The target was the probable 3-mercaptopyruvate sulfurtransferase (tum1) of Schizosaccharomyces pombe.

Target sequence: MFSVGKKISFILPIKGVLQKLKDNAQKTVLLDATWYLPTDTKNGKKEYLESRLPGAQYFDIDEAKDHKNPLPHMLPPADEFASYVGKLGIDRNTNVIIYDRKGFFSSPRVFWTFKVFGHEHVFLFPNAFNAWKTEGLELETGEPRTPKPVVYEGAKLNKDLVASFDDIVKVIESPDAAGVHIVDARAHERFLGNVPESRPGLASGHIPTSINIPFTETTAAGITAPKPEEDLEKVFSSHGLTDKSVPIITSCGSGVTASVLFAALKECGFKDVRVYDESWSGYGKRANEDSSLLATGP

Starting minibinder sequence: DKYVRIRISGVDPELLRKFAEMVIRIAEKYGVKVEIYVDGDTIEITLRGLSEDTAEWLIFELRWLAWELGIKVEVEFRKE

A model of the two together, with the target as the first chain:
Amino acid sequence: MFSVGKKISFILPIKGVLQKLKDNAQKTVLLDATWYLPTDTKNGKKEYLESRLPGAQYFDIDEAKDHKNPLPHMLPPADEFASYVGKLGIDRNTNVIIYDRKGFFSSPRVFWTFKVFGHEHVFLFPNAFNAWKTEGLELETGEPRTPKPVVYEGAKLNKDLVASFDDIVKVIESPDAAGVHIVDARAHERFLGNVPESRPGLASGHIPTSINIPFTETTAAGITAPKPEEDLEKVFSSHGLTDKSVPIITSCGSGVTASVLFAALKECGFKDVRVYDESWSGYGKRANEDSSLLATGP
Amino acid sequence: DKYVRIRISGVDPELLRKFAEMVIRIAEKYGVKVEIYVDGDTIEITLRGLSEDTAEWLIFELRWLAWELGIKVEVEFRKE
């Protein structure tokens, strides 16, 4: 008896990672995308400077953003994205494998960012440090390697992966005719409107018609990895997400955890998934000034 | 014996109660014991029966929740 099961996924186990690192036909770059809350005692850049997967470069989501936009973590302009990743030694043909130290938390945001700018050779490596240690492999310490900068050509924003505020308004103005699911990755009590928002000027509640799937429902305990695909399908179907051809827009506070849902939905074969990059940071301000934009409760 | 302790003070009592309810749900998710002490506007929550790995995951999720709610928390992990 033999078992045959080969699944080609953008979420790589360590053996898939090691195979791409050995492939001489195509350059592979590991990215450390570790990010923590500003109030956390840990710092992702500091941890990267102490140790990393061998040859990994650091991708800082707080630097690779639109610096002219006051909203947090907004996508950079395409030319600034190209310049940023080119300095990391990444060109259009580079395999990019992204990890974060929590496992499956901030790396999906960077994955989505690459997909948005048309980079197809991009992958996620959940549970990277534990998997590396279990395989008996050494971390790199000391000064990080300085990559040779390259030119990144052809970065162009793919509007099919990004939702705007106007896209949200079209959905809520004609919810049955739109046929789009808006999925909110935030904590349930924020969705309900039962707690005040920490940022001033934001309404408490959610986008009308949206459903709530807190992002931790899609992860293993401890957020080290996504749940297995069959368990993810149970999570999504329990919230009414069964037709994989129906468009989905994910949202959260600032676009980080909405990208966790993006990756989980794509892994399950949902064909049309966009992230609302402004998320509640932008929307909640408008909803505070216009009650027709605000819903509370279930 | 290992425990995670969370201390909060100076928070509106309604918000404090909702936070405690959310902490109880998170504790159930991780299969840990929860003890809650409330004294006026102060709450102390102790989570027990956990491994170091579980503690790390719990602390991250609890800090994320507190941040989303605008609550400042003091979090302590002890190995005894």

All structures and effects on binding described here were computed predictions, presumably reasonable but not measured.

Step 1 introduced F60W+R63K+W67L into helix 2 of the binder. The starting design had no reliable placement on the target, so the old residues had no assignable contacts. Predicted affinity turned out unchanged and equally poor. The variant also lacked a defined pose, and the starting design remained the parent sequence.

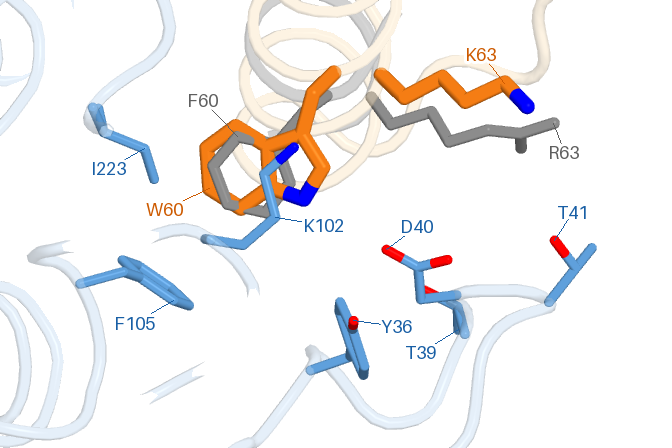
Binder substitutions F60W and R63K, with old side chains in gray, new ones in orange, and target residues including Tyr36, Asp40, Lys102 and Phe105 in blue. These views use one predicted model apiece and draw its polar contacts as dashes; a bond that most other predictions lack is treated as absent in the text.

Step 2 combined M22R+W67Y, in helices 1 and 2, again with no known partners for the old residues. Against the parent sequence, the computed outcome was flat for binding. Neither new side chain could be placed reliably on the target, and both were dropped.

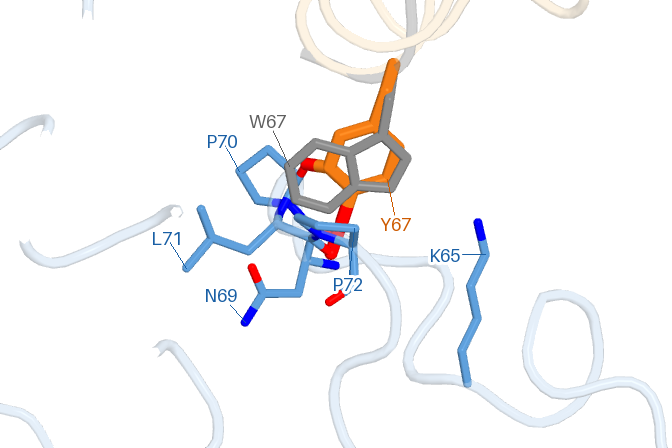
Binder substitution W67Y, shown with target Lys65, Asn69, Pro70, Leu71 and Pro72.

Step 3 made the single substitution L69M in helix 2, where the leucine had no defined contacts. The calculations indicated that it strongly favored complex formation, and the variant became the parent sequence. The binder now had a credible pose, with its Met69 against target Glu189 and Val195. A flexible, unbranched side chain may have settled more easily on that partly polar surface, although these contacts alone hardly explained so large a gain.

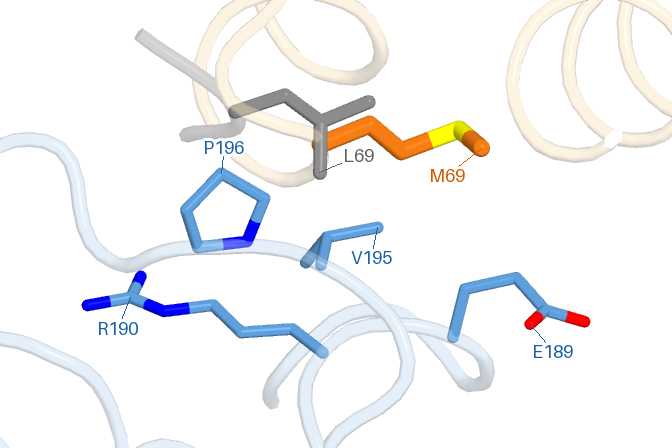
Binder substitution L69M, shown with target Glu189, Arg190, Val195 and Pro196.

Step 4 tried K29W+W57S+F60W+E61Y. In helix 1, binder Lys29 had touched target Ala221. In helix 2, Trp57 had rested on target Gly222 and Thr224, Phe60 had lain against target Tyr36, Lys102, Phe105 and Ile223, and Glu61 had grazed target Thr216. Adding these substitutions was expected to make binding much weaker, and they were discarded. The defined pose disappeared. Removing the large ring at position 57 or enlarging the one at 60 could have spoiled the fit, but neither change was isolated.

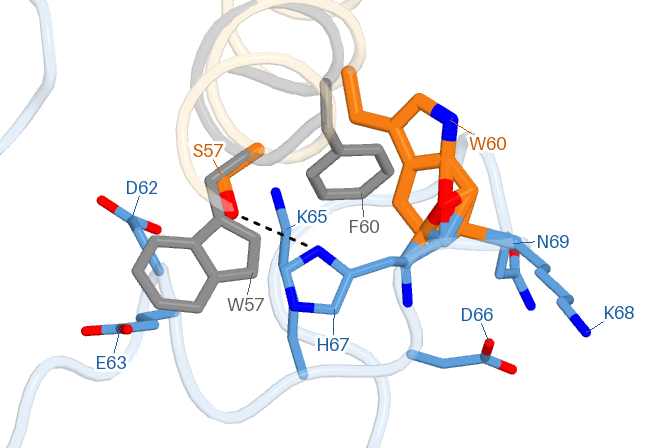
Binder substitutions F60W and W57S, shown with target residues including Asp62, Glu63, Lys65 and His67.

Step 5 made the helical substitutions M22E+T54L+E61Y+W67Y+M69L. Binder Met22 and Thr54 had lacked persistent contacts, and Glu61 had only brushed target Thr216. Binder Trp67 had covered target Leu37, Pro38 and Thr39, while Met69 had met target Glu189 and Val195. Predicted affinity came out higher, and all five entered the parent sequence.

Binder Tyr61 now packed against target Thr216, Leu54 just reached target Gly222, and Glu22 found no steady partner. Binder Tyr67 and Leu69 kept their predecessors' partners, so methionine was not essential at 69. Elsewhere, binder Trp57 gained target Ala221 and lost Thr224, while binder Tyr30 lost its packing and backbone hydrogen bond with target Gly222. The broad ring at 61 plausibly covered the threonine better than glutamate had, but the credit belonged to the group.

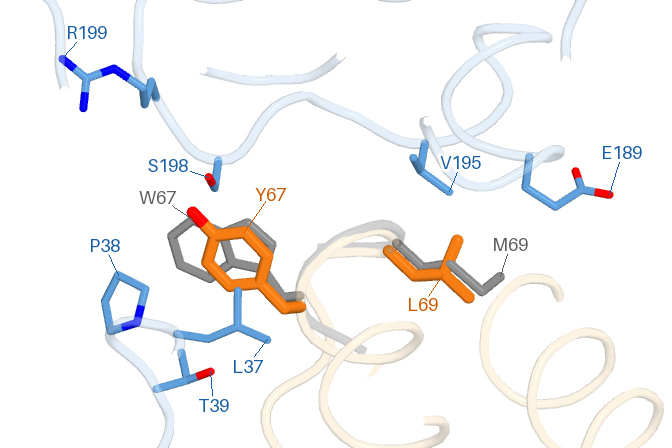
Binder substitutions W67Y and M69L, shown with target residues including Leu37, Pro38, Thr39, Glu189 and Val195.

Step 6 tested V32I+D39E+L54T. Binder Val32, in a loop, and Asp39, in strand 2, had made no lasting contact, and Leu54 had skimmed target Gly222. The computed comparison was essentially flat for binding, so the parent sequence stayed. None of the new residues engaged the target steadily. Gains elsewhere, such as binder Phe60 against target Tyr36, may have offset lost packing of binder Trp64 on target Arg186 and of binder Glu68 on target Arg186 and Arg190.

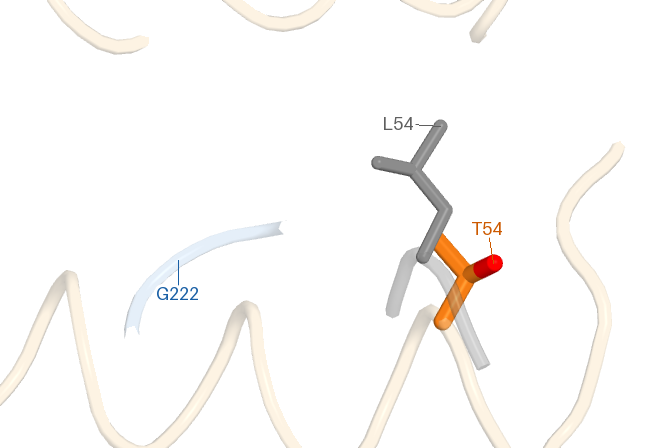
Binder substitution L54T, shown with target Gly222.

Step 7 introduced V11I+L15M+L54T. Binder Val11, in a loop, had no steady partner, Leu15 in helix 1 had touched target Val195, and Leu54 had grazed target Gly222. The calculations indicated a roughly neutral effect on complex formation, and the set was not kept. Binder Met15 reached target Glu189 as well as Val195, while binder Ile11 and Thr54 held no contact. Binder Arg63 gained a hydrogen bond to the backbone of target Thr39, but packing on target Pro38 and Arg186 was lost, suggesting an even trade.

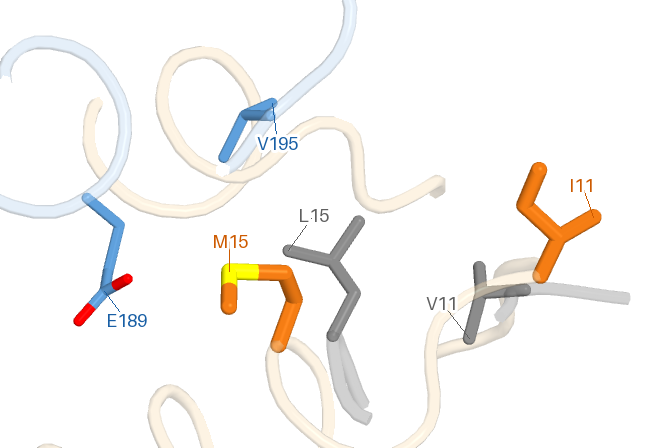
Binder substitutions L15M and V11I, shown with target Glu189 and Val195.

Step 8 replaced two helix 2 tryptophans through W57T+W64F. Binder Trp57 had lain on target Ala221 and Gly222, and binder Trp64 had sat among target Leu37, Arg186, Ala187, Phe215 and Thr216. The pair was predicted to make binding far weaker and was rejected. The binder shifted, putting Thr57 on target Gly222 and Ile223, and Phe64 on target Trp35, Leu37, Phe105 and Thr257. The salt bridge from binder Lys18 to target Glu189 broke. One or both large indole rings had probably held the helix in register.

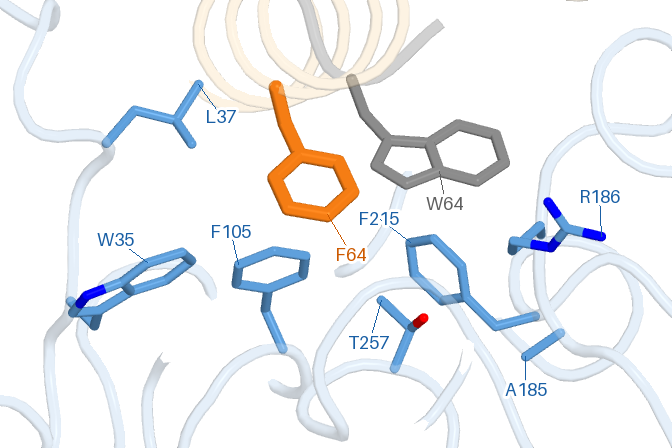
Binder substitution W64F, shown with target residues including Trp35, Leu37, Phe105, Phe215 and Thr257.

Step 9 made D41G+V75I, in a binder loop and strand 4, where neither old residue had steadily touched the target. Modelled affinity turned out higher, and both were carried forward. The new residues likewise had no stable contacts, and binder Leu69 lost its contact with target Val195, so the interface did not explain the gain. Glycine may have eased a turn, or isoleucine may have improved packing within the binder.

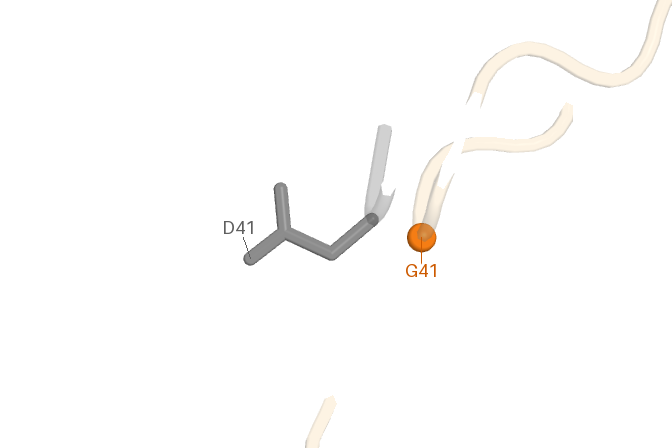
Binder substitution D41G, with no target residue near enough to be drawn.

Step 10 tested D53Y in helix 2, where the aspartate had lightly touched target Asn130 and Gly222. Relative to the parent sequence, the computed outcome was strongly negative for binding, and the substitution was dropped. Binder Tyr53 packed against target Asn130, Ala221 and Thr224 and hydrogen-bonded to that threonine. Meanwhile, binder Tyr30, Trp64 and Glu68 lost packing on target Ala221, Arg186 and Arg190, respectively. The ring may have disturbed the wider fit, although similar arginine contacts had been lost harmlessly in step 6.

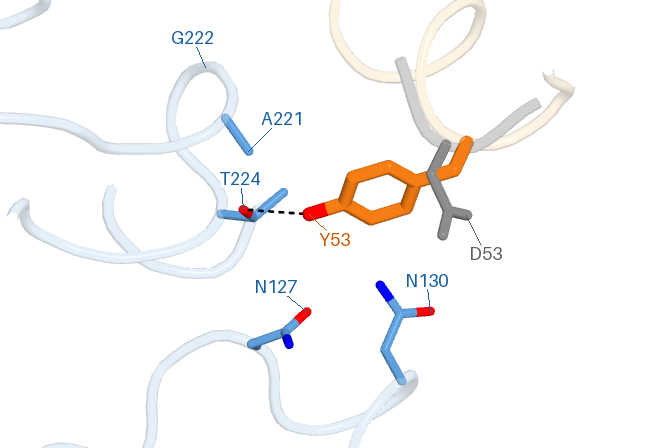
Binder substitution D53Y, shown with target Asn127, Asn130, Ala221, Gly222 and Thr224.

Step 11 combined D12N+D53Y. Binder Asp12, in a loop, had just reached target Asn194, and binder Asp53 had brushed target Asn130 and Gly222. The calculations indicated that the pair strongly disfavored complex formation, and the parent sequence stood. Binder Asn12 kept the faint contact, Tyr53 packed against and hydrogen-bonded to target Asn130, and binder Glu56 gained salt bridges to target Lys42 and Lys102. Binder Glu68 again lost packing on target Arg190, but the contacts gave no clear reason for the large decline.

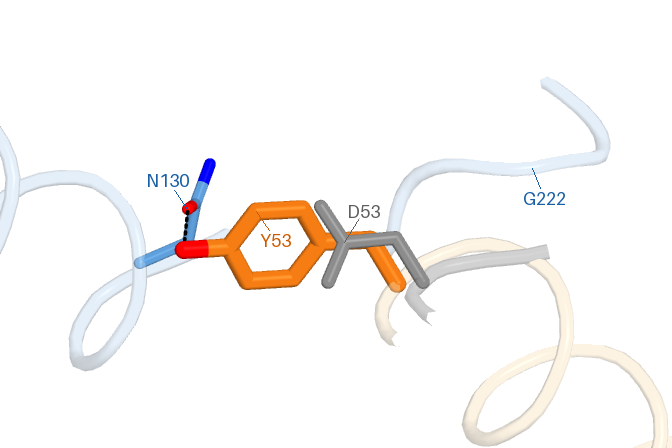
Binder substitution D53Y, shown with target Asn130 and Gly222.

Step 12 made W64M alone, at the helix 2 position surrounded by target Leu37, Arg186, Ala187, Phe215 and Thr216. This substitution was expected to weaken binding greatly and was not retained. No reliable pose remained. Methionine, though hydrophobic, probably lacked the broad, rigid surface needed to span these separate segments of the target.

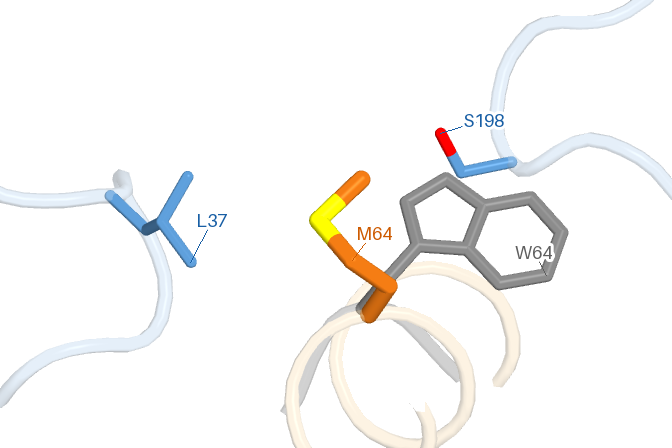
Binder substitution W64M, shown with target Leu37 and Ser198.

Step 13 tried V11M+D53Y+L69M. Binder Val11 had lacked a regular partner, Asp53 had skimmed target Asn130 and Gly222, and Leu69 had rested on target Glu189. Predicted affinity was about unchanged, leaving the parent sequence in place. Binder Met11 made no steady contact, and Met69 stayed on target Glu189. Binder Tyr53 now lay against target Gly222 and Ile223, hydrogen-bonding to the glycine backbone. This different placement, or compensation by the methionines, may have made tyrosine tolerable. Packing between binder Glu68 and target Arg190 was lost here too, so that loss alone could not explain steps 10 and 11.

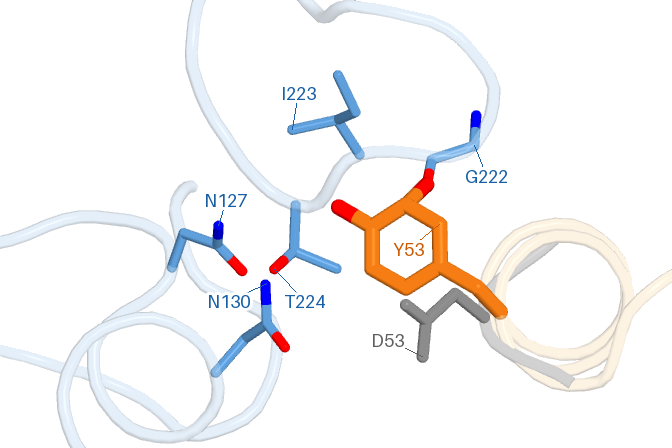
Binder substitution D53Y, shown with target Asn127, Asn130, Gly222, Ile223 and Thr224.

Step 14 introduced K33E+G40N+L69M. Binder Lys33, in strand 2, and Gly40, in a loop, had no persistent contacts, while Leu69 had touched target Glu189. The computed outcome was roughly flat for binding, and the set was not adopted. Binder Glu33 and Asn40 found no steady partners, and Met69 kept the leucine's contact. Binder Leu54 and Phe60 gained packing on target Gly222 and Phe215, respectively, without evident benefit. Once the pose was established, leucine and methionine appeared to serve similarly at 69.

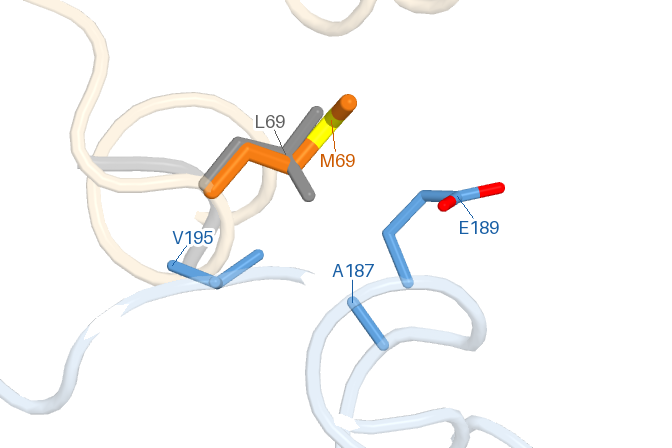
Binder substitution L69M, shown with target Ala187, Glu189 and Val195.

The best design was the parent sequence from step 9, carrying M22E+D41G+T54L+E61Y+W67Y+V75I relative to the start. It had a confidently modelled interface and was predicted to bind far better than the starting design.

Final sequence: DKYVRIRISGVDPELLRKFAEEVIRIAEKYGVKVEIYVDGGTIEITLRGLSEDLAEWLIFYLRWLAYELGIKVEIEFRKE

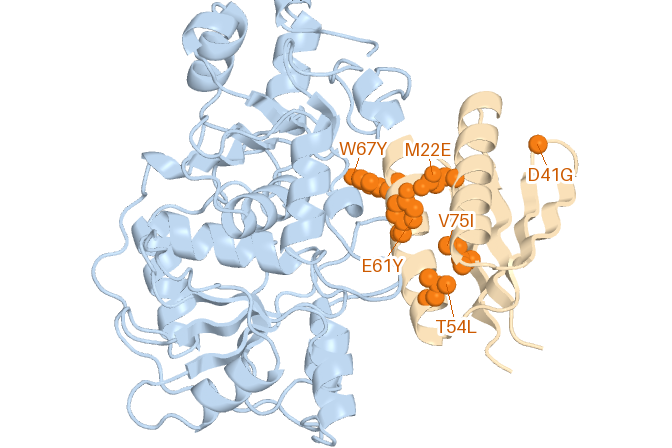
The whole final complex, with the target in pale blue, the binder in pale orange and side chains that differ from the start as orange spheres.

Overall, the predictions favored a binder presenting an aromatic face on helix 2. Its centre was Trp64, spanning target Leu37, Arg186, Ala187, Phe215 and Thr216. Around it, binder Trp57 covered target Ala221 and Gly222, Phe60 met target Lys102 and Phe105, Tyr61 met target Thr216, and Tyr67 lay along the target loop from Leu37 to Thr39.

Complementary charges flanked this face, although neither was tested by substitution. Binder Lys18 paired with target Glu189, and binder Glu68 paired with target Arg190 while hydrogen-bonding to the backbone of target Ala187. Leucine or methionine suited binder positions 15 and 69, near target Glu189 and Val195, and binder Tyr30 added a ring against target Ala221.

The predictions argued against shrinking binder Trp64, against the combinations that put a small polar residue at 57, and against tyrosine at 53, which was neutral at best. Extra contacts alone did not ensure better predicted binding, and substitutions away from the interface could improve it.